# Mutations in a nanobody against a hemerythrin-like protein

The surface this nanobody covers, on a hemerythrin-like domain-containing protein, is made of helices and an adjoining loop, with methionine, valine and proline side chains lying among charged ones. Every structure and outcome here is computed, and none has been confirmed by experiment.

Target sequence: MTPIRDYMSGDHRRCDDLFAAVEQSLAQPDPALPAQLFADFCQATLAHFQAEEETLFPAFEQATGIRMGPTQMMRLEHVQMRSLMDEARQALAAGDQDDYLGAAETLLILMQQHNLKEENVLYPMCDEHLAGHAGELLPLLQKTTGSAQS

Starting nanobody: QLQLVETGGGLVKPGGSLRLSCVVSGFNVSEAPFAWVRQAPGKELEWVSTILDLFDFSYYEDSVRGRFTISTDNAKNTLYLQMSSLKPEDTAVYYCARDRNFLSRDPEGFDPWGQGTQVTVSS

The predicted pose of the binder on its target:
């Protein structure tokens, strides 16, 4: 049973769908639409990062005693992703579609690799080490990630 | 079912080299921590090395750092331990195992285990 993996991976799908909506909006004539949809994507993704950084990763680190391992690598990647998200947001605000597409392509590649590590490795390890705490942790994760939904 | 089969043990002189292999079945070797653990005659189990391949992390017990290298071949779903500069105190049965408690080194944290392969370092 993998309740942490199931929930957090589902939240990755939600973020993926929001990113795909931005990509689809670029073909449409409304220039404000991509910027609004990208803001929705960022809000969801930052809420996901917050749930991990404030709740899930500290719980894993306390249970395992490992602070300089997989969770630290994920935090470093979150810094990189935040930077790319800021770059993409600024490009859309400036109407610079070429800069947006460059940042978005890099972000997509990083997101895919990041999510693979979490879904296949880190989240299952969380379910293994935090099995007795899932009833306490899941509501907190859901509340934090849910704060970004409309 | 996750299964682990070690090969490559044998007799080697001090200063020599040996490569152990562990074929993993029923699970992708890159998608969990896998370890080498050894037991010298009359001694407790001793963690040797753990790899978490997808994160590109490799961890070693201090006494083997710089002499042993843990690695994987994902195409063959195989875990390796390359041992060099071997010493008589490296003589042990070597097991591969899934490291469920990730670097805890607690023997109860390794499950499942392979059957083991004997390494003997002797002049």
């Amino acid at each position: 049973m993998t309740p942490i993996r199931d929930y957090m991976s589902g939240d990755h799908r939600r973020c993926d769908d929001l990113f795909a909506a931005v990509e689809q909006s670029l073909a449409q004539p409304d220039p404000a639409l991509p910027a609004q949809l990208f803001a929705d994507f960022c809000q969801a993704t930052l809420a996901h990062f917050q749930a991990e950084e404030e709740t899930l990763f500290p719980a894993f680190e306390q249970a395992t005693g490992i602070r300089m391992g997989p969770t630290q690598m994920m935090r470093l990647e979150h810094v990189q992703m935040r930077s790319l998200m800021d770059e993409a947001r600024q490009a859309l605000a400036a109407g610079d579609q070429d800069d947006y597409l460059g940042a978005a392509e890099t972000l997509l590649i990083l997101m895919q690799q990041h999510n693979l590590k979490e879904e296949n490795v880190l989240y299952p390890m969380c379910d293994e080490h935090l099995a007795g705490h899932a009833g306490e942790l899941l509501p907190l994760l859901q509340k934090t990630t849910g704060s970004a939904q409309s | 079912q996750l299964q682990l089969v070690e090969t490559g043990g044998g007799l080697v002189k001090p200063g020599g080299s040996l490569r152990l292999s562990c074929v993993v079945s029923g699970f992708n070797v890159s998608e969990a921590p896998f370890a080498w653990v050894r037991q010298a005659p009359g001694k407790e189990l001793e963690w040797v090395s753990t790899i978490l391949d997808l994160f590109d992390f490799s961890y070693y017990e201090d006494s083997v750092r710089g002499r042993f290298t843990i690695s994987t071949d994902n195409a063959k779903n195989t875990l390796y331990l390359q041992m060099s500069s071997l010493k008589p105190e490296d003589t042990a049965v070597y097991y591969c195992a899934r490291d469920r408690n990730f670097l805890s080194r607690d023997p109860e944290g390794f499950d499942p285990w392979g059957q083991g392969t004997q390494v003997t370092v002797s002049s």

Residues are numbered sequentially along each chain, not by an antibody scheme, and CDR1, CDR2 and CDR3 are the nanobody's binding loops. All mutations are in the binder. Each mutant is compared with the baseline, the best design up to that point.

## Leucine in place of Phe55

Q: Phe55, in CDR2, rests against target Pro70, Met73, Met74, Lys117 and Val121. Does leucine in its place make a better predicted binder?

A: No, a far worse one, and Phe55 stays. The mutant cannot be placed reliably on the target. Leucine is hydrophobic too, but probably cannot fill the space as the flat ring does.

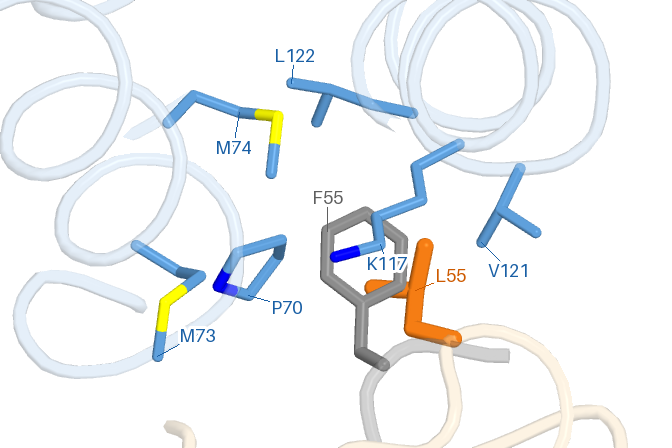
Leucine (orange) in place of Phe55 (gray), with target residues including Pro70, Met73 and Val121 in blue. Only one of the repeated predictions is pictured each time, with dashes for its possible hydrogen bonds; a bond that most other predictions lack is treated as absent in the text.

## Glutamate in place of Phe55

Q: Is glutamate in place of Phe55, facing that same mostly nonpolar patch, deleterious to predicted binding?

A: Yes, severely, and the baseline stands. No dependable bound arrangement emerges. Burying a carboxylate among methionine, proline and valine would likely carry a high cost in lost hydration.

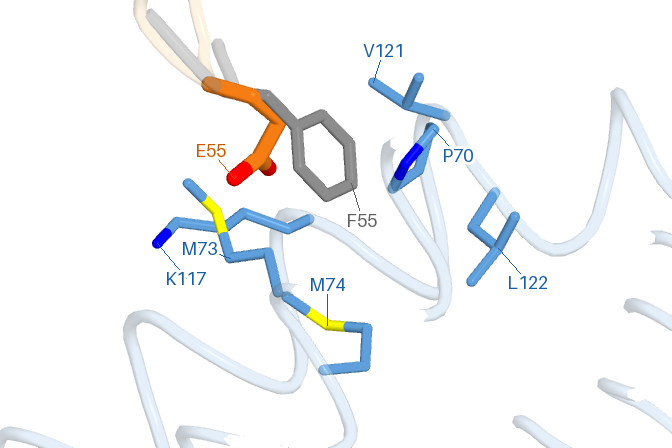
Glutamate in place of Phe55, laid onto the earlier design's pose beside target Pro70, Met74 and Lys117.

## Methionine in place of Glu31

Q: Glu31, in CDR1, only grazes target Asn120 and Val121. I'm curious: with methionine in its place, is the target expected to be held more firmly?

A: Yes, more firmly, and this mutant becomes the baseline. Met31 settles against target Asn120. A flexible, uncharged side chain may lie along this helix more readily than a charged one.

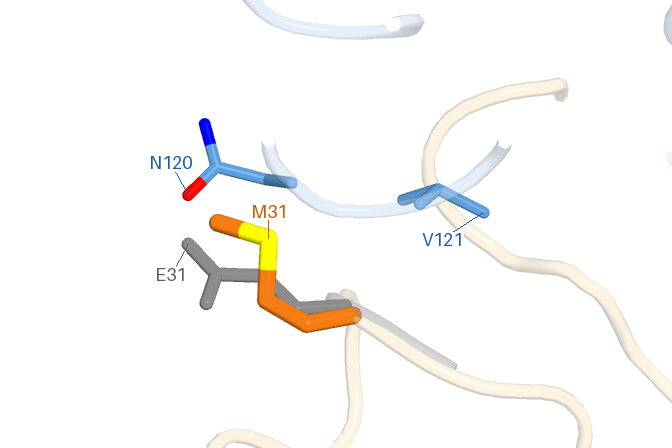
Methionine in place of Glu31, with target Asn120 and Val121.

## Isoleucine in place of Leu54

Q: Leu54, in CDR2, contacts target Lys117 and Val121. Is predicted binding lower or higher with isoleucine in its place?

A: Higher, so Ile54 is kept. It touches the same residues, but its neighbours adjust: binder Leu52 gains target Met125, and binder Phe57 trades target Met73 for Ile66. Branching closer to the backbone may seat the loop better.

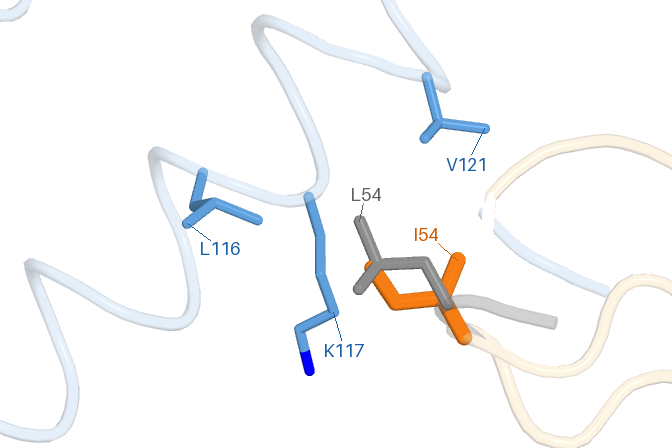
Isoleucine in place of Leu54, with target Leu116, Lys117 and Val121.

## Tryptophan in place of Phe55

Q: Binder Phe55 now touches target Leu122 as well as Pro70, Met73, Met74, Lys117 and Val121. Does tryptophan in its place make a better predicted binder?

A: No, a much worse one, and it is dropped. How this mutant would sit is uncertain. Being aromatic is apparently not enough, and the double ring may be too bulky.

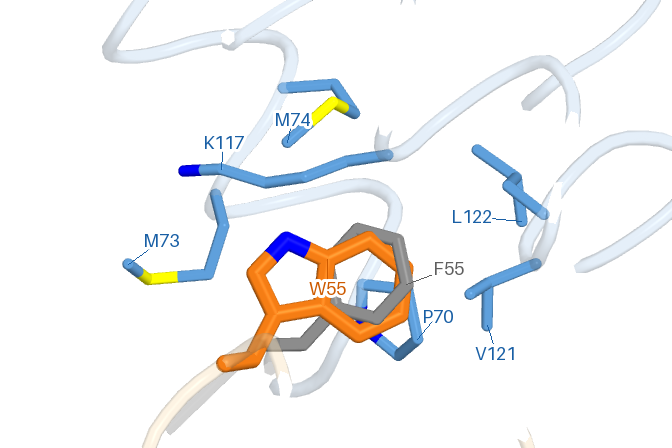
Tryptophan in place of Phe55, with target residues including Met73, Met74 and Leu122.

## Phenylalanine in place of Leu52

Q: Leu52, in CDR2, lies against target Val121 and Met125. Is phenylalanine in its place predicted to be deleterious to binding?

A: Yes, deleterious, so Leu52 remains. The ring keeps both contacts and reaches target Pro70, while target Ile66 loses binder Phe57 and gains binder Phe102. The extra bulk may push neighbouring side chains out of a better arrangement.

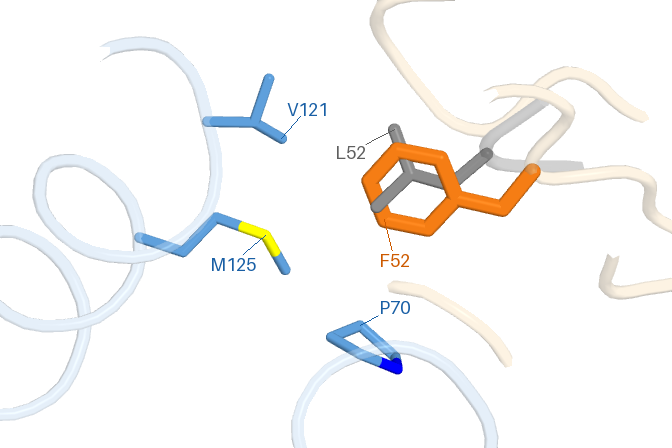
Phenylalanine in place of Leu52, with target Pro70, Val121 and Met125.

## Lysine in place of Arg100

Q: In this baseline, Arg100 of CDR3 only brushes target Glu128. I'd appreciate your insight: does lysine in its place leave the target more firmly bound in the prediction?

A: Yes, more firmly, and Lys100 is carried forward. It too hardly meets target Glu128, though binder Asn101 now leans on that residue. The lysine's own contacts do not explain the gain, which may be indirect.

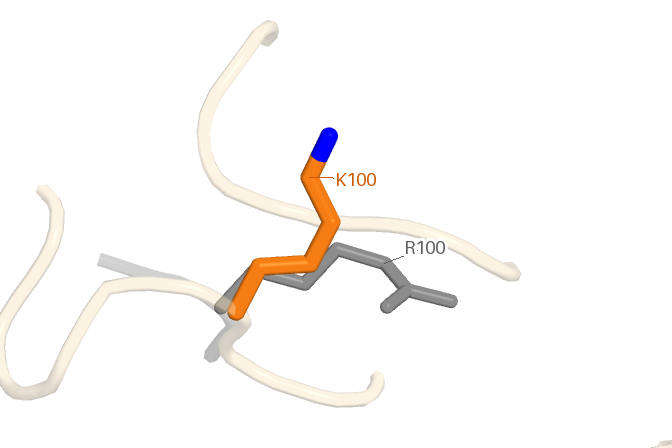
Lysine in place of Arg100, with no target residue near enough to be drawn.

## Glutamate in place of Asp56

Q: Asp56, in CDR2, makes glancing contact with target Met73. Is modelled binding lower or higher with glutamate in its place?

A: Lower, and Asp56 stays. Glu56 finds no consistent partner, and binder Asn101 loses target Glu128. The contacts offer no clear cause; perhaps the shorter aspartate better supports the loop's shape.

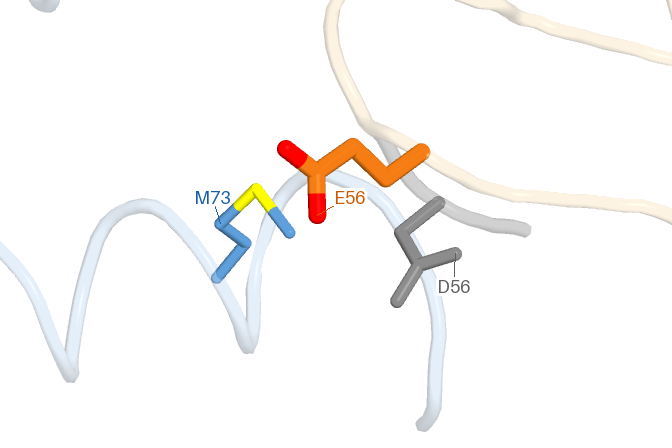
Glutamate in place of Asp56, with target Met73.

## Isoleucine in place of Phe102

Q: Phe102, in CDR3, presses on target Phe60, Pro70 and Met125. Does isoleucine in its place make a better predicted binder?

A: No, a worse one, leaving the baseline unchanged. Ile102 keeps target Met125 but exchanges Phe60 and Pro70 for Ile66 and His129. It gains a backbone hydrogen bond to target His129 as binder Asn101 loses one. Isoleucine's branching next to the backbone may fit poorly here.

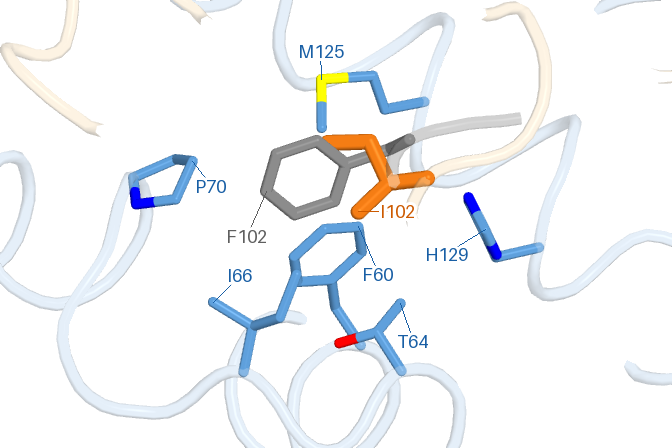
Isoleucine in place of Phe102, with target residues including Phe60, Ile66 and His129.

## Arginine in place of Asn101

Q: Asn101, in CDR3, touches target Glu128 and makes a backbone hydrogen bond to target His129. Is arginine in its place deleterious to predicted binding?

A: No, it is advantageous, and Arg101 joins the baseline. It stays against target Glu128 and adds a salt bridge to it, while binder Phe102 loses target Pro70. Pairing a long, positive side chain with this acid plausibly accounts for the gain.

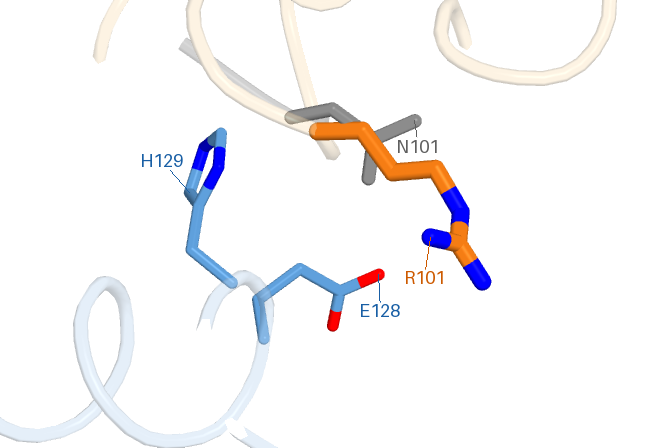
Arginine in place of Asn101, with target Glu128 and His129.

## Leucine in place of Phe102 and glycine in place of Leu103

Q: In CDR3, Phe102 now meets target Phe60, Met125 and His129, with a backbone hydrogen bond to the last, and Leu103 meets target Ile66. I wonder: with leucine in place of Phe102 and glycine in place of Leu103, is the target predicted to be bound more firmly?

A: Yes, more firmly, and both mutations are kept. Leu102 contacts target Ile66 and Pro70 and retains the hydrogen bond, while Gly103 just skims target Thr64 and Ile66. Binder Met31 gains target Val121, and binder Phe57 gains target Met68 and Pro70. A slimmer CDR3 may let the other loops settle closer, but neither mutation can be credited alone.

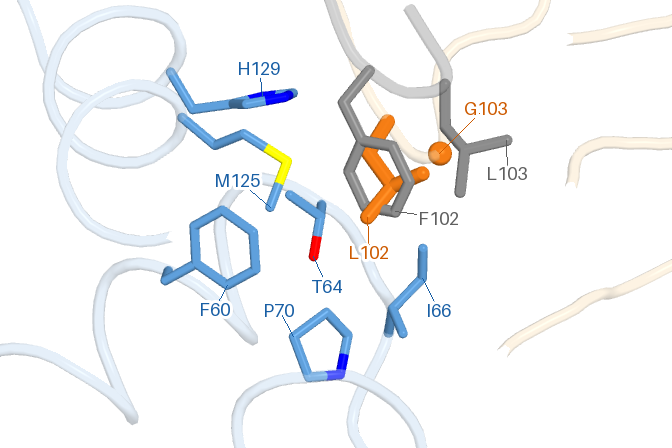
Leucine in place of Phe102 and glycine in place of Leu103, with target residues including Thr64, Ile66 and Pro70.

## Methionine in place of Phe55

Q: Binder Phe55 sits among target Pro70, Met73, Met74, Lys117 and Val121. Is computed binding lower or higher with methionine in its place?

A: Lower, so Phe55 remains. Met55 reaches all those residues plus target Leu122, but binder Met31 and Ile54 lose target Val121, and binder Phe57 loses target Met68. A flexible chain seems able to cover the patch without positioning the binder as well as the ring does.

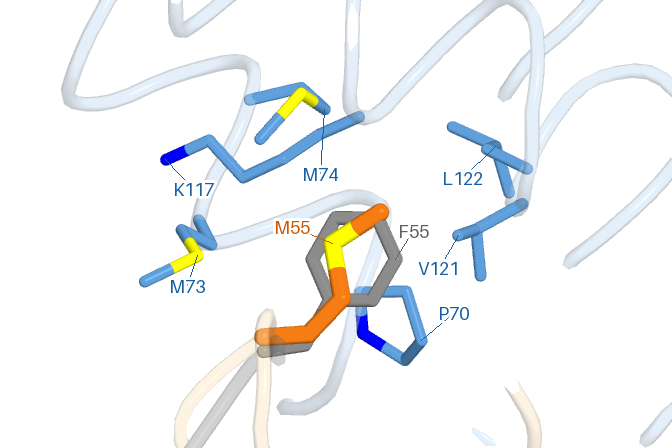
Methionine in place of Phe55, with target residues including Met74, Val121 and Leu122.

## Arginine in place of Ile54

Q: Ile54, in CDR2, lies on target Lys117 and Val121. Does arginine in its place make a better predicted binder?

A: No, a far worse one, and Ile54 stays. Arg54 hydrogen-bonds to target Gln113 and still touches Lys117, but leaves Val121. Binder Pro33 replaces binder Met31 against that valine, and binder Leu102 rests on target His129 without its backbone hydrogen bond. Lost nonpolar packing and a positive charge beside a lysine probably outweigh the new bond.

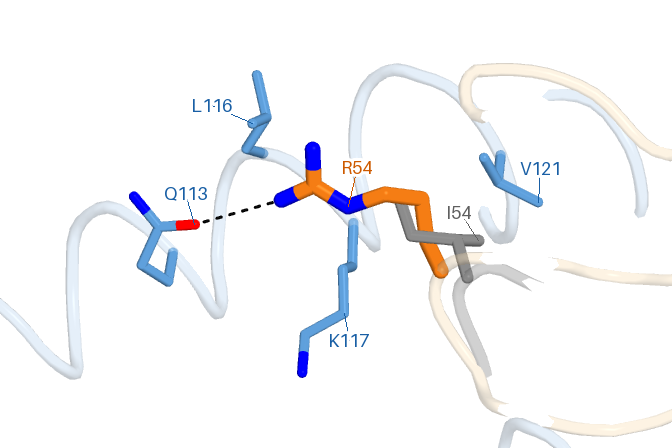
Arginine in place of Ile54, with target Gln113, Leu116, Lys117 and Val121.

## Leucine in place of Phe55, on the current baseline

Q: Binder Phe55 still contacts target Pro70, Met73, Met74, Lys117 and Val121, though the loops around it have changed. Is leucine in its place deleterious to predicted binding now?

A: Yes, strongly, and the baseline holds. This time the mutant can be placed: Leu55 touches target Pro70, Met73 and Lys117 but misses Met74 and Val121. That suggests leucine is too short to span the patch.

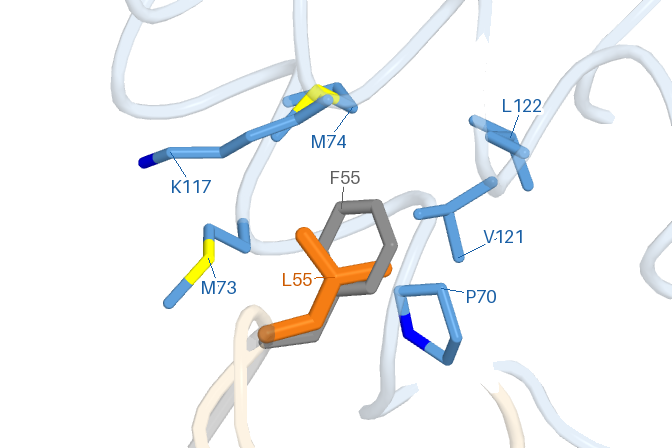
Leucine in place of Phe55, with target residues including Pro70, Met74 and Val121.

## Isoleucine in place of Phe55

Q: I'm curious about isoleucine in place of Phe55, whose ring covers that same patch around target Met74 and Val121. Is the target expected to be held more firmly?

A: No, far less firmly, and Phe55 is retained. The prediction gives no trustworthy placement from which to read contacts. Isoleucine presumably lacks the ring's reach and flat face.

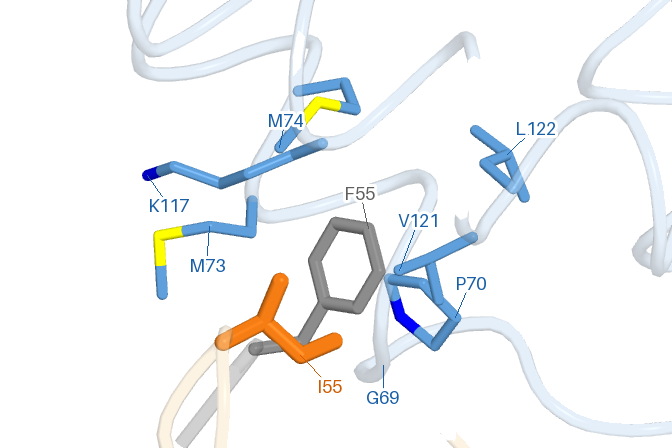
Isoleucine in place of Phe55, with target residues including Gly69, Pro70 and Met74.

## The best design and what this target wants

The best design has methionine in place of Glu31, isoleucine in place of Leu54, lysine in place of Arg100, arginine in place of Asn101, leucine in place of Phe102 and glycine in place of Leu103. Its predicted binding is far better than the starting nanobody's, and its interface is modelled with confidence.

Final nanobody: QLQLVETGGGLVKPGGSLRLSCVVSGFNVSMAPFAWVRQAPGKELEWVSTILDIFDFSYYEDSVRGRFTISTDNAKNTLYLQMSSLKPEDTAVYYCARDKRLGSRDPEGFDPWGQGTQVTVSS

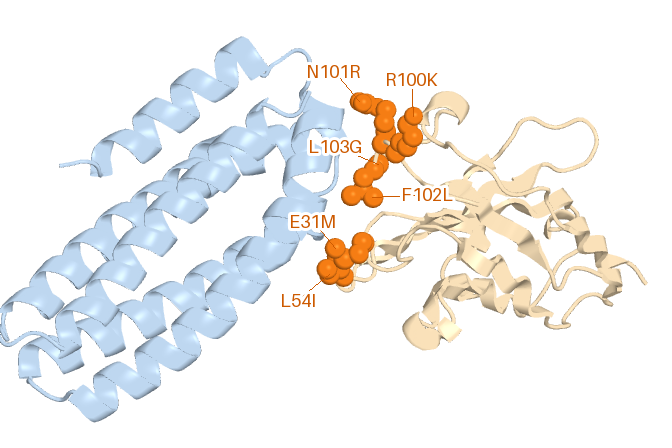
The whole final complex, with the target pale blue, the binder pale orange and side chains that differ from the start as orange spheres.

The predictions favor a closely fitted hydrophobic CDR2. At its centre is Phe55, spanning target Pro70, Met73, Met74, Lys117 and Val121. Every replacement tried fares worse, with methionine the least damaging. Beside it, isoleucine is preferred at binder position 54, against target Lys117 and Val121, and leucine at 52, against target Val121 and Met125. Binder Phe57 and Tyr59 cover the target loop around Ile66, and binder Pro33 meets target Met125, though no mutant tests these positions.

Around this core, the predictions favor methionine at binder position 31, against target Asn120 and Val121, and arginine at 101, paired with target Glu128. They also prefer binder Leu102 and Gly103 taken together, and binder Lys100 and Asp56 for reasons the contacts leave unclear.

They disfavor charge, extra bulk or short branched chains at binder position 55, arginine at 54, phenylalanine at 52 and isoleucine at 102. On this surface, a side chain appears to need a matching shape as well as suitable chemistry.